Designing a minibinder against a bacterial transposase IS4-like domain-containing protein

The target is a bacterial transposase IS4-like domain-containing protein: MIKKICLTTRDGKRVVGCKIVVTSVFETDIENIWCKIQDIDTLREICKPKASFISYDDVPSVWKEGETFCFKLFLHRFIPIGKHTISIIKIDKKSREIVSNEYNKRVTIWNHYIQMEKIAENVTRYTDSIELHAGYLTQFAAWWALKFYKHRQKKWQEII

The starting binder is: QEELREELREQLEALRRNDISLPDFARFIRRFLRENGGGKAAFARFLREFPDVYDEVFGDDEEADFRLTAVFWRFIERLDQ

Predicted complex (target, then binder):
Amino acid sequence: MIKKICLTTRDGKRVVGCKIVVTSVFETDIENIWCKIQDIDTLREICKPKASFISYDDVPSVWKEGETFCFKLFLHRFIPIGKHTISIIKIDKKSREIVSNEYNKRVTIWNHYIQMEKIAENVTRYTDSIELHAGYLTQFAAWWALKFYKHRQKKWQEII
Amino acid sequence: QEELREELREQLEALRRNDISLPDFARFIRRFLRENGGGKAAFARFLREFPDVYDEVFGDDEEADFRLTAVFWRFIERLDQ
């Protein structure tokens, strides 16, 4: 489901964006998926083929709170988006939350919130929440994002 | 617009059946843009109606997702120049 929301740009401007939320229940221990998500290669694996993230140079193998990562982004293997930036705002093992802010030339706001919750010993609830703005493309980007995060969560099933 | 949604459905159904080509669908988009003031605003109006109709016709179809995204990307590149 896609909902309209108000967002504030970096320069303080109020804009209309979209919020999407996608949730799955995985038959895996929460520590397994929490550890896997720390690996940047996990991003590449769960995004194929809808999105491909190509490193510009040697990058660390894991995400780190407070750091910014840049990739060459392609959609559907061949559509070049250009430079895509991911800033890791929060990695909190206590609450099992990861917060990142992403952007590229066409998408000015892509705030990504990941939450994991232990339901039982080998049952984990996993949620992707995205707030986004892409100017005149916002509603189209939200539609694509909904399909994309459903895809990512299906791909998670293949590696957990 | 109800008229756009109806026309869009007809075009997407024809595309799914291979009764029209991707270039034919692109010509439909260009006609819509011409008739609705052109530019980013017209394309945004088109894209507002597109998702629901597309999902009704194609559902979850990776190949169609790629093909239609590629078409729209060319319009986006031209509009952003």

All structures and binding effects described here are computed predictions, not laboratory measurements.

Round 1 combines P51I, D55M, D60E and I76W, and predicted binding goes down. In binder helix 3, M55 still touches target W143 but loses aspartate's hydrogen bond to it and salt bridge to target K147. In helix 4, W76 exchanges target R106 for F140. The lost polar bonds may matter, but no mutation is tested alone.

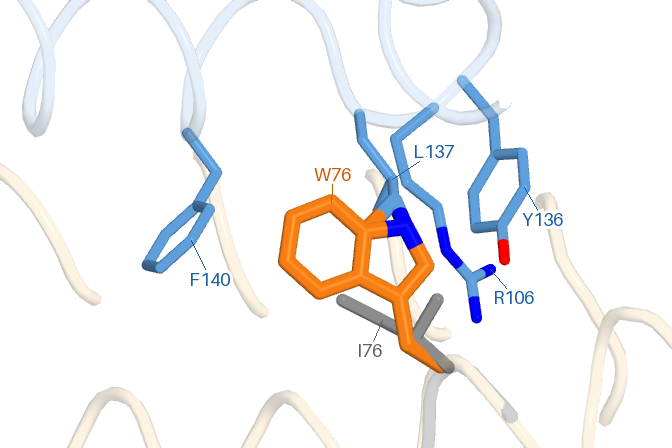
I76W beside target R106, Y136, L137 and F140, with the old side chain gray, the new one orange and target residues blue. Dashes in these pictures mark polar contacts in a single prediction; the text follows the consensus of the predictions, so the two can differ.

In round 2, E62D and F72L do not appreciably alter predicted binding. Both lie in helix 4. The binder shifts, and D62 leaves target K50 for a backbone hydrogen bond to K147. L72 meets target F140 as phenylalanine did, suggesting that a ring is optional there. Neither mutation is kept.

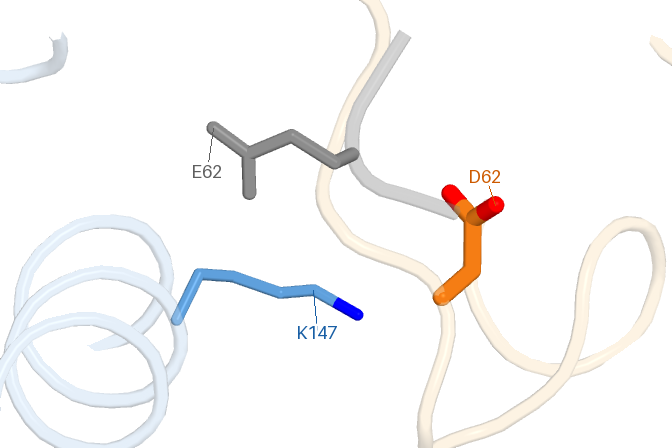
E62D near target K147, with the old binder laid onto the new pose.

Following E62R in round 3, the binder is expected to bind about as tightly as before. R62 also trades target K50 for a backbone hydrogen bond to K147. Binder E63 replaces D65 as the salt-bridge partner of K50, perhaps cushioning the charge reversal. The starting design stays.

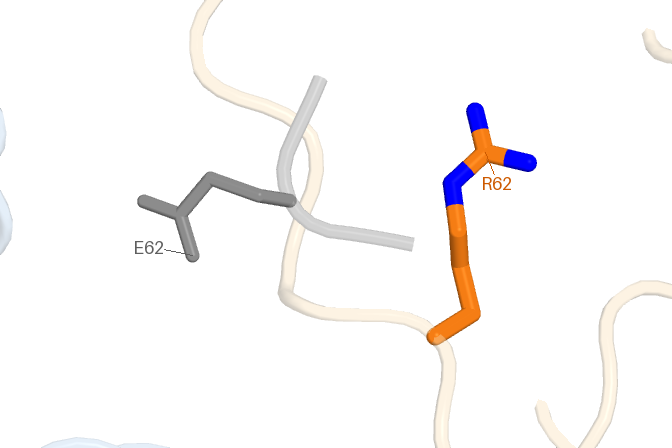
E62R, with the old binder laid onto the new pose.

Round 4 tries E62Y, and predicted binding stays put. The tyrosine gives up target K50 and only grazes K147. Position 62 appears tolerant of quite different side chains, and glutamate remains.

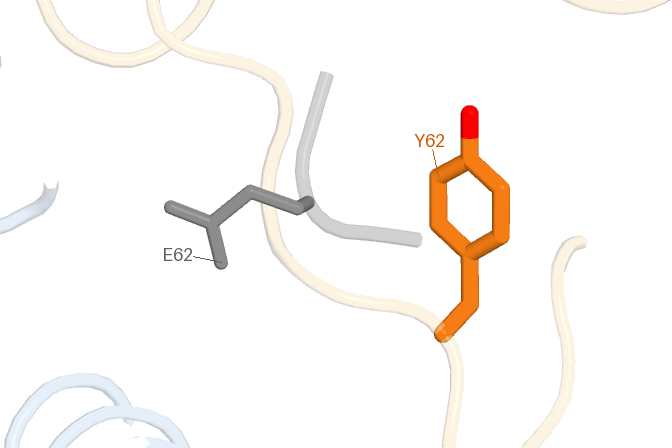
E62Y, with the old binder laid onto the new pose.

In round 5, F66G boosts predicted binding. The helix 4 phenylalanine lay against target H76 and F78, whereas glycine hardly reaches H76. However, binder D65 and T69 gain contacts with target W143 and F140, and binder E62 pairs with target K154. Removing the ring may let the helix settle more favorably. This becomes the best design so far.

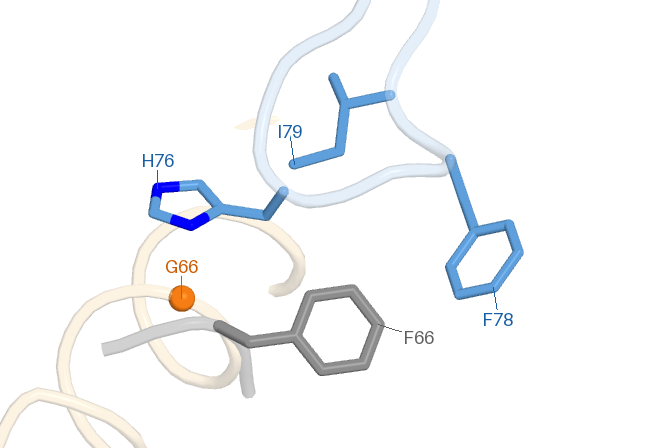
F66G beside target H76, F78 and I79.

Following L47F, P51S, I76H and E77K in round 6, predicted binding roughly matches the best design so far. In helix 3, F47 extends beyond target F140 to Q139 and W143. The binder's new histidine hydrogen-bonds to target R106 and Y136, but binder D80 loses its salt bridge to R106. Gains and losses may cancel, and the set is dropped.

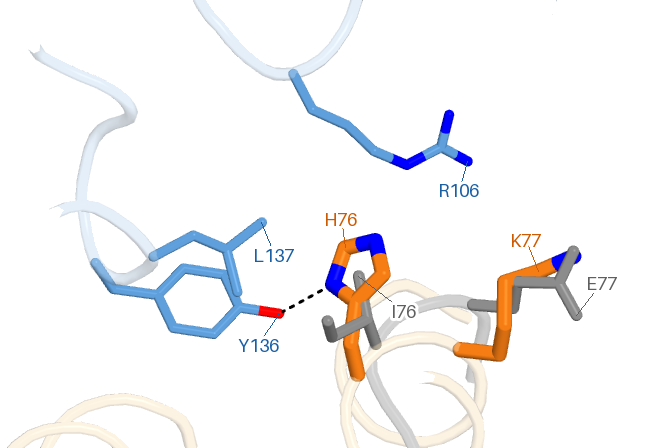
I76H and E77K near target R106, Y136 and L137.

Round 7 pairs K40E with E77I, and predicted binding goes down sharply. Helix 3 residue 40 still rests on target Y136, and helix 4 residue 77 still skims target R106, so their own contacts explain little. Binder D80 does lose its hydrogen bond to Y136, which may contribute. Both mutations are discarded.

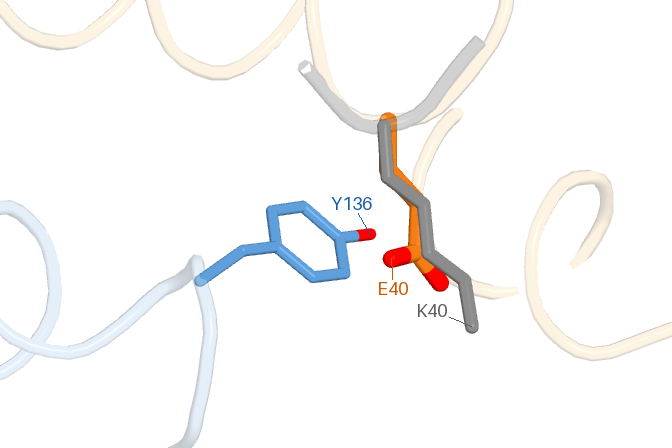
K40E beside target Y136.

In round 8, P51I and E77R greatly reduce predicted binding. Proline touched only target W143, while isoleucine also reaches H76 and F140, and the binder moves. R77 makes no lasting contact. The contacts gained with F66G vanish, suggesting that bulk at position 51 disturbs the fit, though R77 could share the blame. Neither is kept.

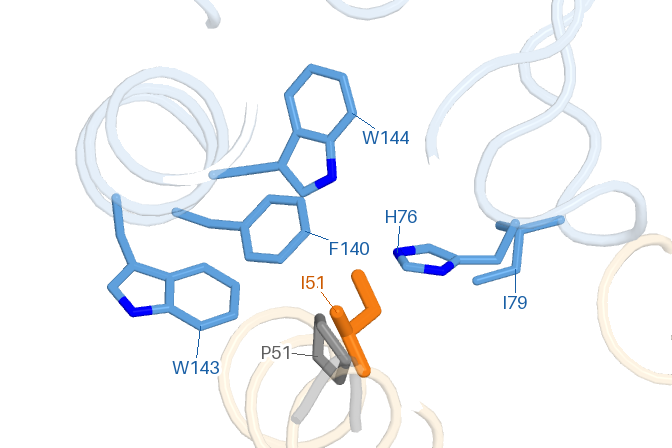
P51I among target H76, I79, F140, W143 and W144, with the old binder laid onto the new pose.

Following D55E in round 9, the binder is expected to hold the target about as tightly as before. The longer acid retains the salt bridge to target K147 but loses the hydrogen bond to W143, so charge may be the more important feature. D55 stays.

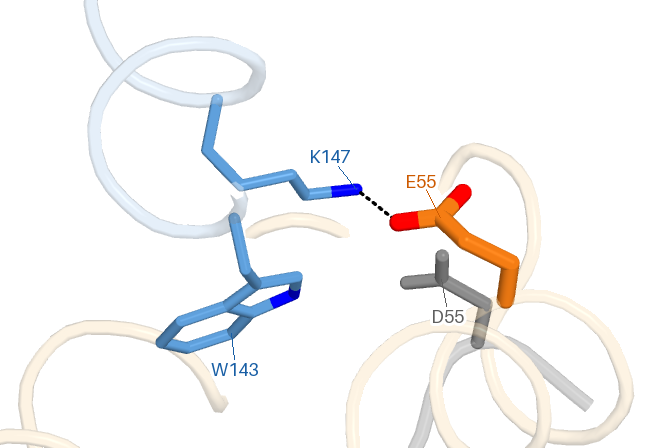
D55E beside target W143 and K147.

Round 10 introduces P51A and D65E, and predicted binding goes up. A51 stays against target W143 and adds a backbone hydrogen bond to it, and alanine generally suits a helix better than proline. In helix 4, E65 keeps the salt bridge to target K50 while leaning on H76 instead of W143. Either could be responsible, and both are carried forward.

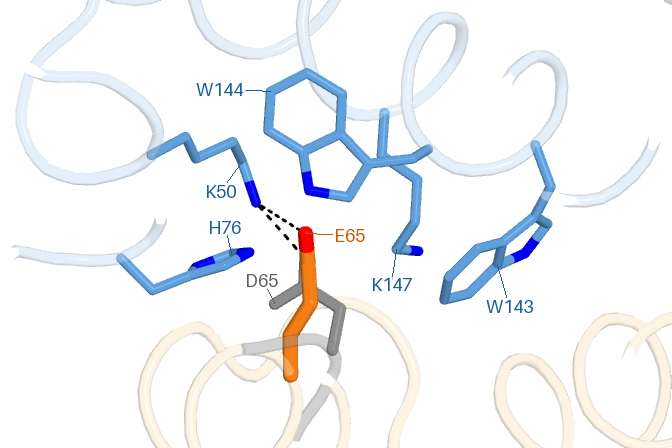
D65E among target K50, H76, W143, W144 and K147.

In round 11, R48V, T69V, W73F and E77V boost predicted binding. In helix 3, V48 touches target Q139 without arginine's hydrogen bond. In helix 4, V69 meets target H76 and I79 as threonine did, F73 keeps target I79 and I81 while exchanging R106 for P80, and V77 remains peripheral. Nonpolar side chains plausibly suit the hydrophobic target strand from I79 to I81, although the credit cannot be divided. All four join the best design so far.

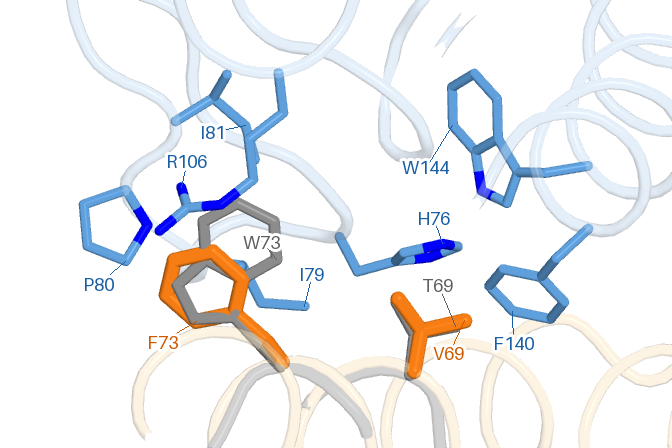
W73F and T69V with target residues including H76, I79, P80 and I81.

Following E10R and E62D in round 12, predicted affinity is about the same. Position 10, in helix 1, has no stable target contact with either side chain. D62 gives up contact with target P49 and a hydrogen bond to H76 but forms a salt bridge with K50, apparently an even trade. Neither is adopted.

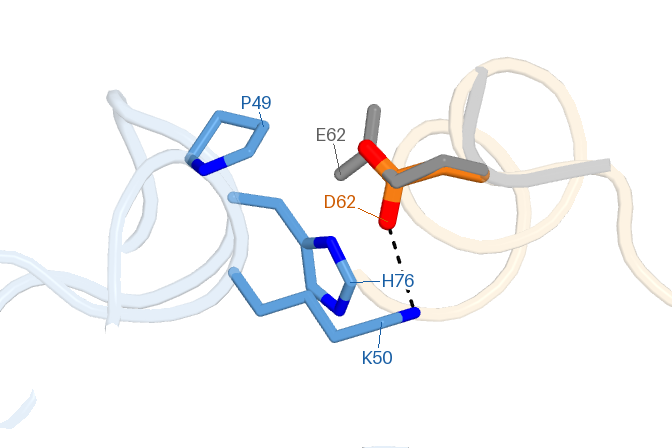
E62D near target P49, K50 and H76.

Round 13 tests K40V with V69Q, and predicted binding falls steeply. Q69 hydrogen-bonds to target H76 but leaves I79 for F140 and W144, an aromatic setting that may suit a polar amide poorly. V40 still touches target Y136, yet binder D80 loses its hydrogen bond there, as in the round containing K40E. The pair is rejected.

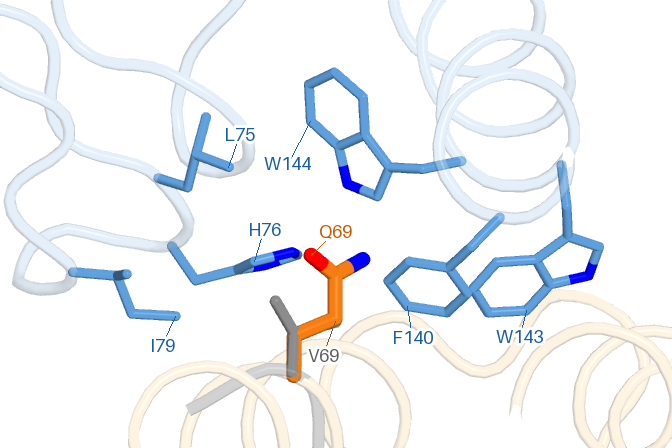
V69Q with target residues including H76, I79, F140 and W144.

In round 14, F43G and F50P strongly reduce predicted binding. Binder F50 covered target F140 and W143, whereas proline merely brushes Q139, and G43 loses a faint contact with target Y136. The binder repositions, and its K40, A44 and L47 lose their partners. Glycine and proline probably unsettle helix 3 as well as removing aromatic surface. Both phenylalanines stay.

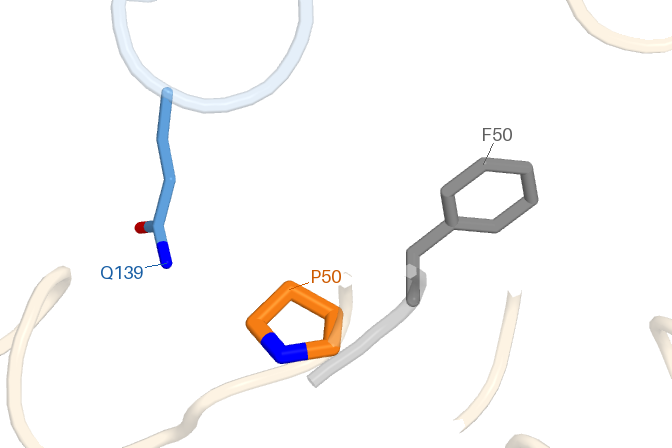
F50P near target Q139, with the old binder laid onto the new pose.

Following D55E in round 15, now in a different background, the binder is expected to match the best design so far. Glutamate preserves both the hydrogen bond to target W143 and the salt bridge to K147, although binder A51 loses its backbone bond to W143. Either acid seems to serve, and aspartate is retained.

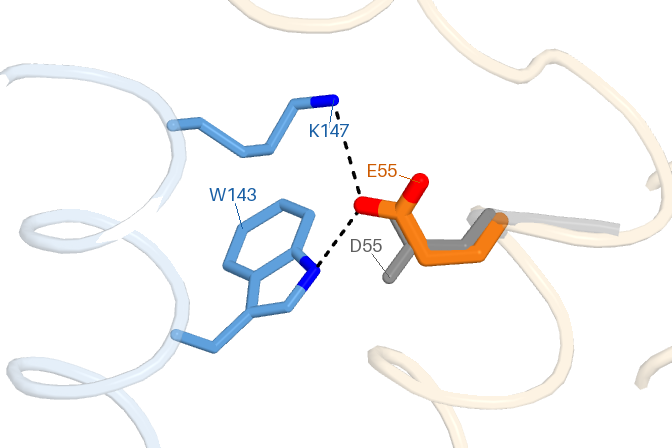
D55E beside target W143 and K147.

Round 16 combines A44T, G59D, F73W and L79M, and predicted binding stays put. T44 hydrogen-bonds to the backbone of target Y136, where alanine simply packed, while loop residue D59 loses glycine's backbone bond to target K147. W73 trades target P80 for R106, and M79 remains marginal. Either ring may be acceptable at position 73. Nothing is carried forward.

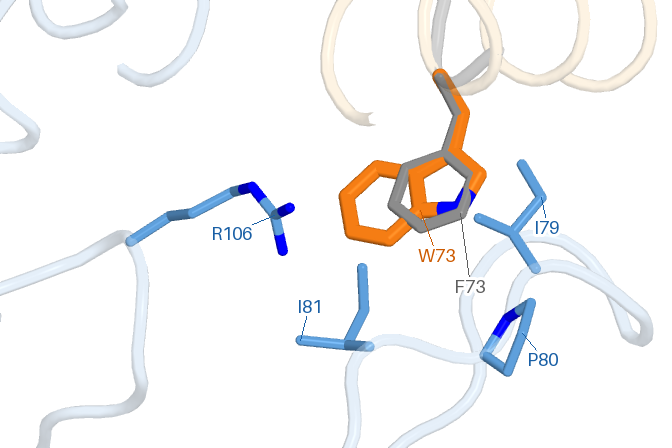
F73W beside target I79, P80, I81 and R106.

In round 17, V77T does not noticeably alter predicted binding. These similarly shaped side chains both just graze target R106, so the hydroxyl probably has little to act on. Valine stays.

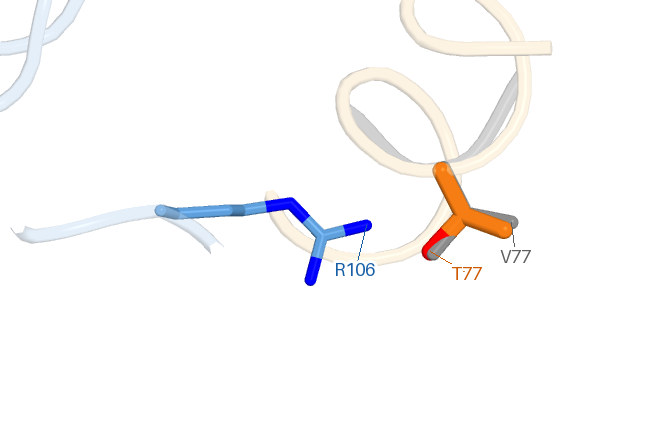
V77T near target R106.

The best design overall comes from round 11 and carries R48V, P51A, D65E, F66G, T69V, W73F and E77V. It is predicted to bind far better than the start, with a confidently modelled interface.

Its sequence is: QEELREELREQLEALRRNDISLPDFARFIRRFLRENGGGKAAFARFLVEFADVYDEVFGDDEEAEGRLVAVFFRFIVRLDQ

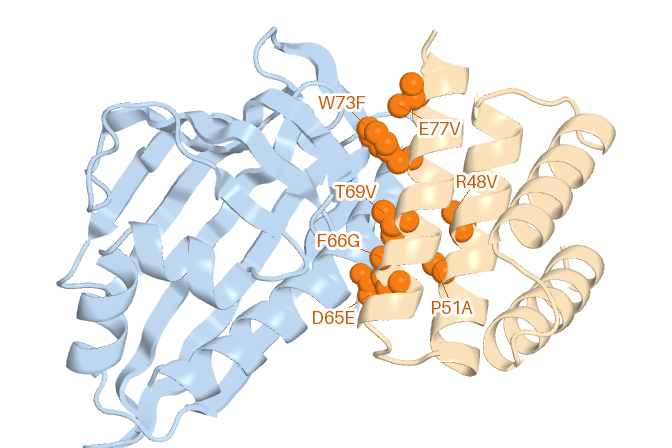
The final complex, with the target pale blue, the binder pale orange and side chains that differ from the start as orange spheres.

The predictions favor a binder that covers the target's exposed hydrophobic residues with two helices. Binder L47, F50, Y54 and F72 supply nonpolar surface for target F140 and W143, alongside a small alanine at 51. Binder V69 and an aromatic residue at 73 meet the target strand around I79, binder I76 meets target L137, and glycine is preferred to phenylalanine at 66.

Around this core, they favor acids at binder positions 55, 65 and 80, facing target K147, K50 and R106 respectively, and lysine at 40 beside target Y136. Binder position 62 is permissive. The changes to avoid, all inferred from combined mutations, are replacing K40, placing isoleucine at 51, removing the charge at 55, putting glutamine at 69, and exchanging the helix 3 phenylalanines at 43 and 50 for glycine and proline.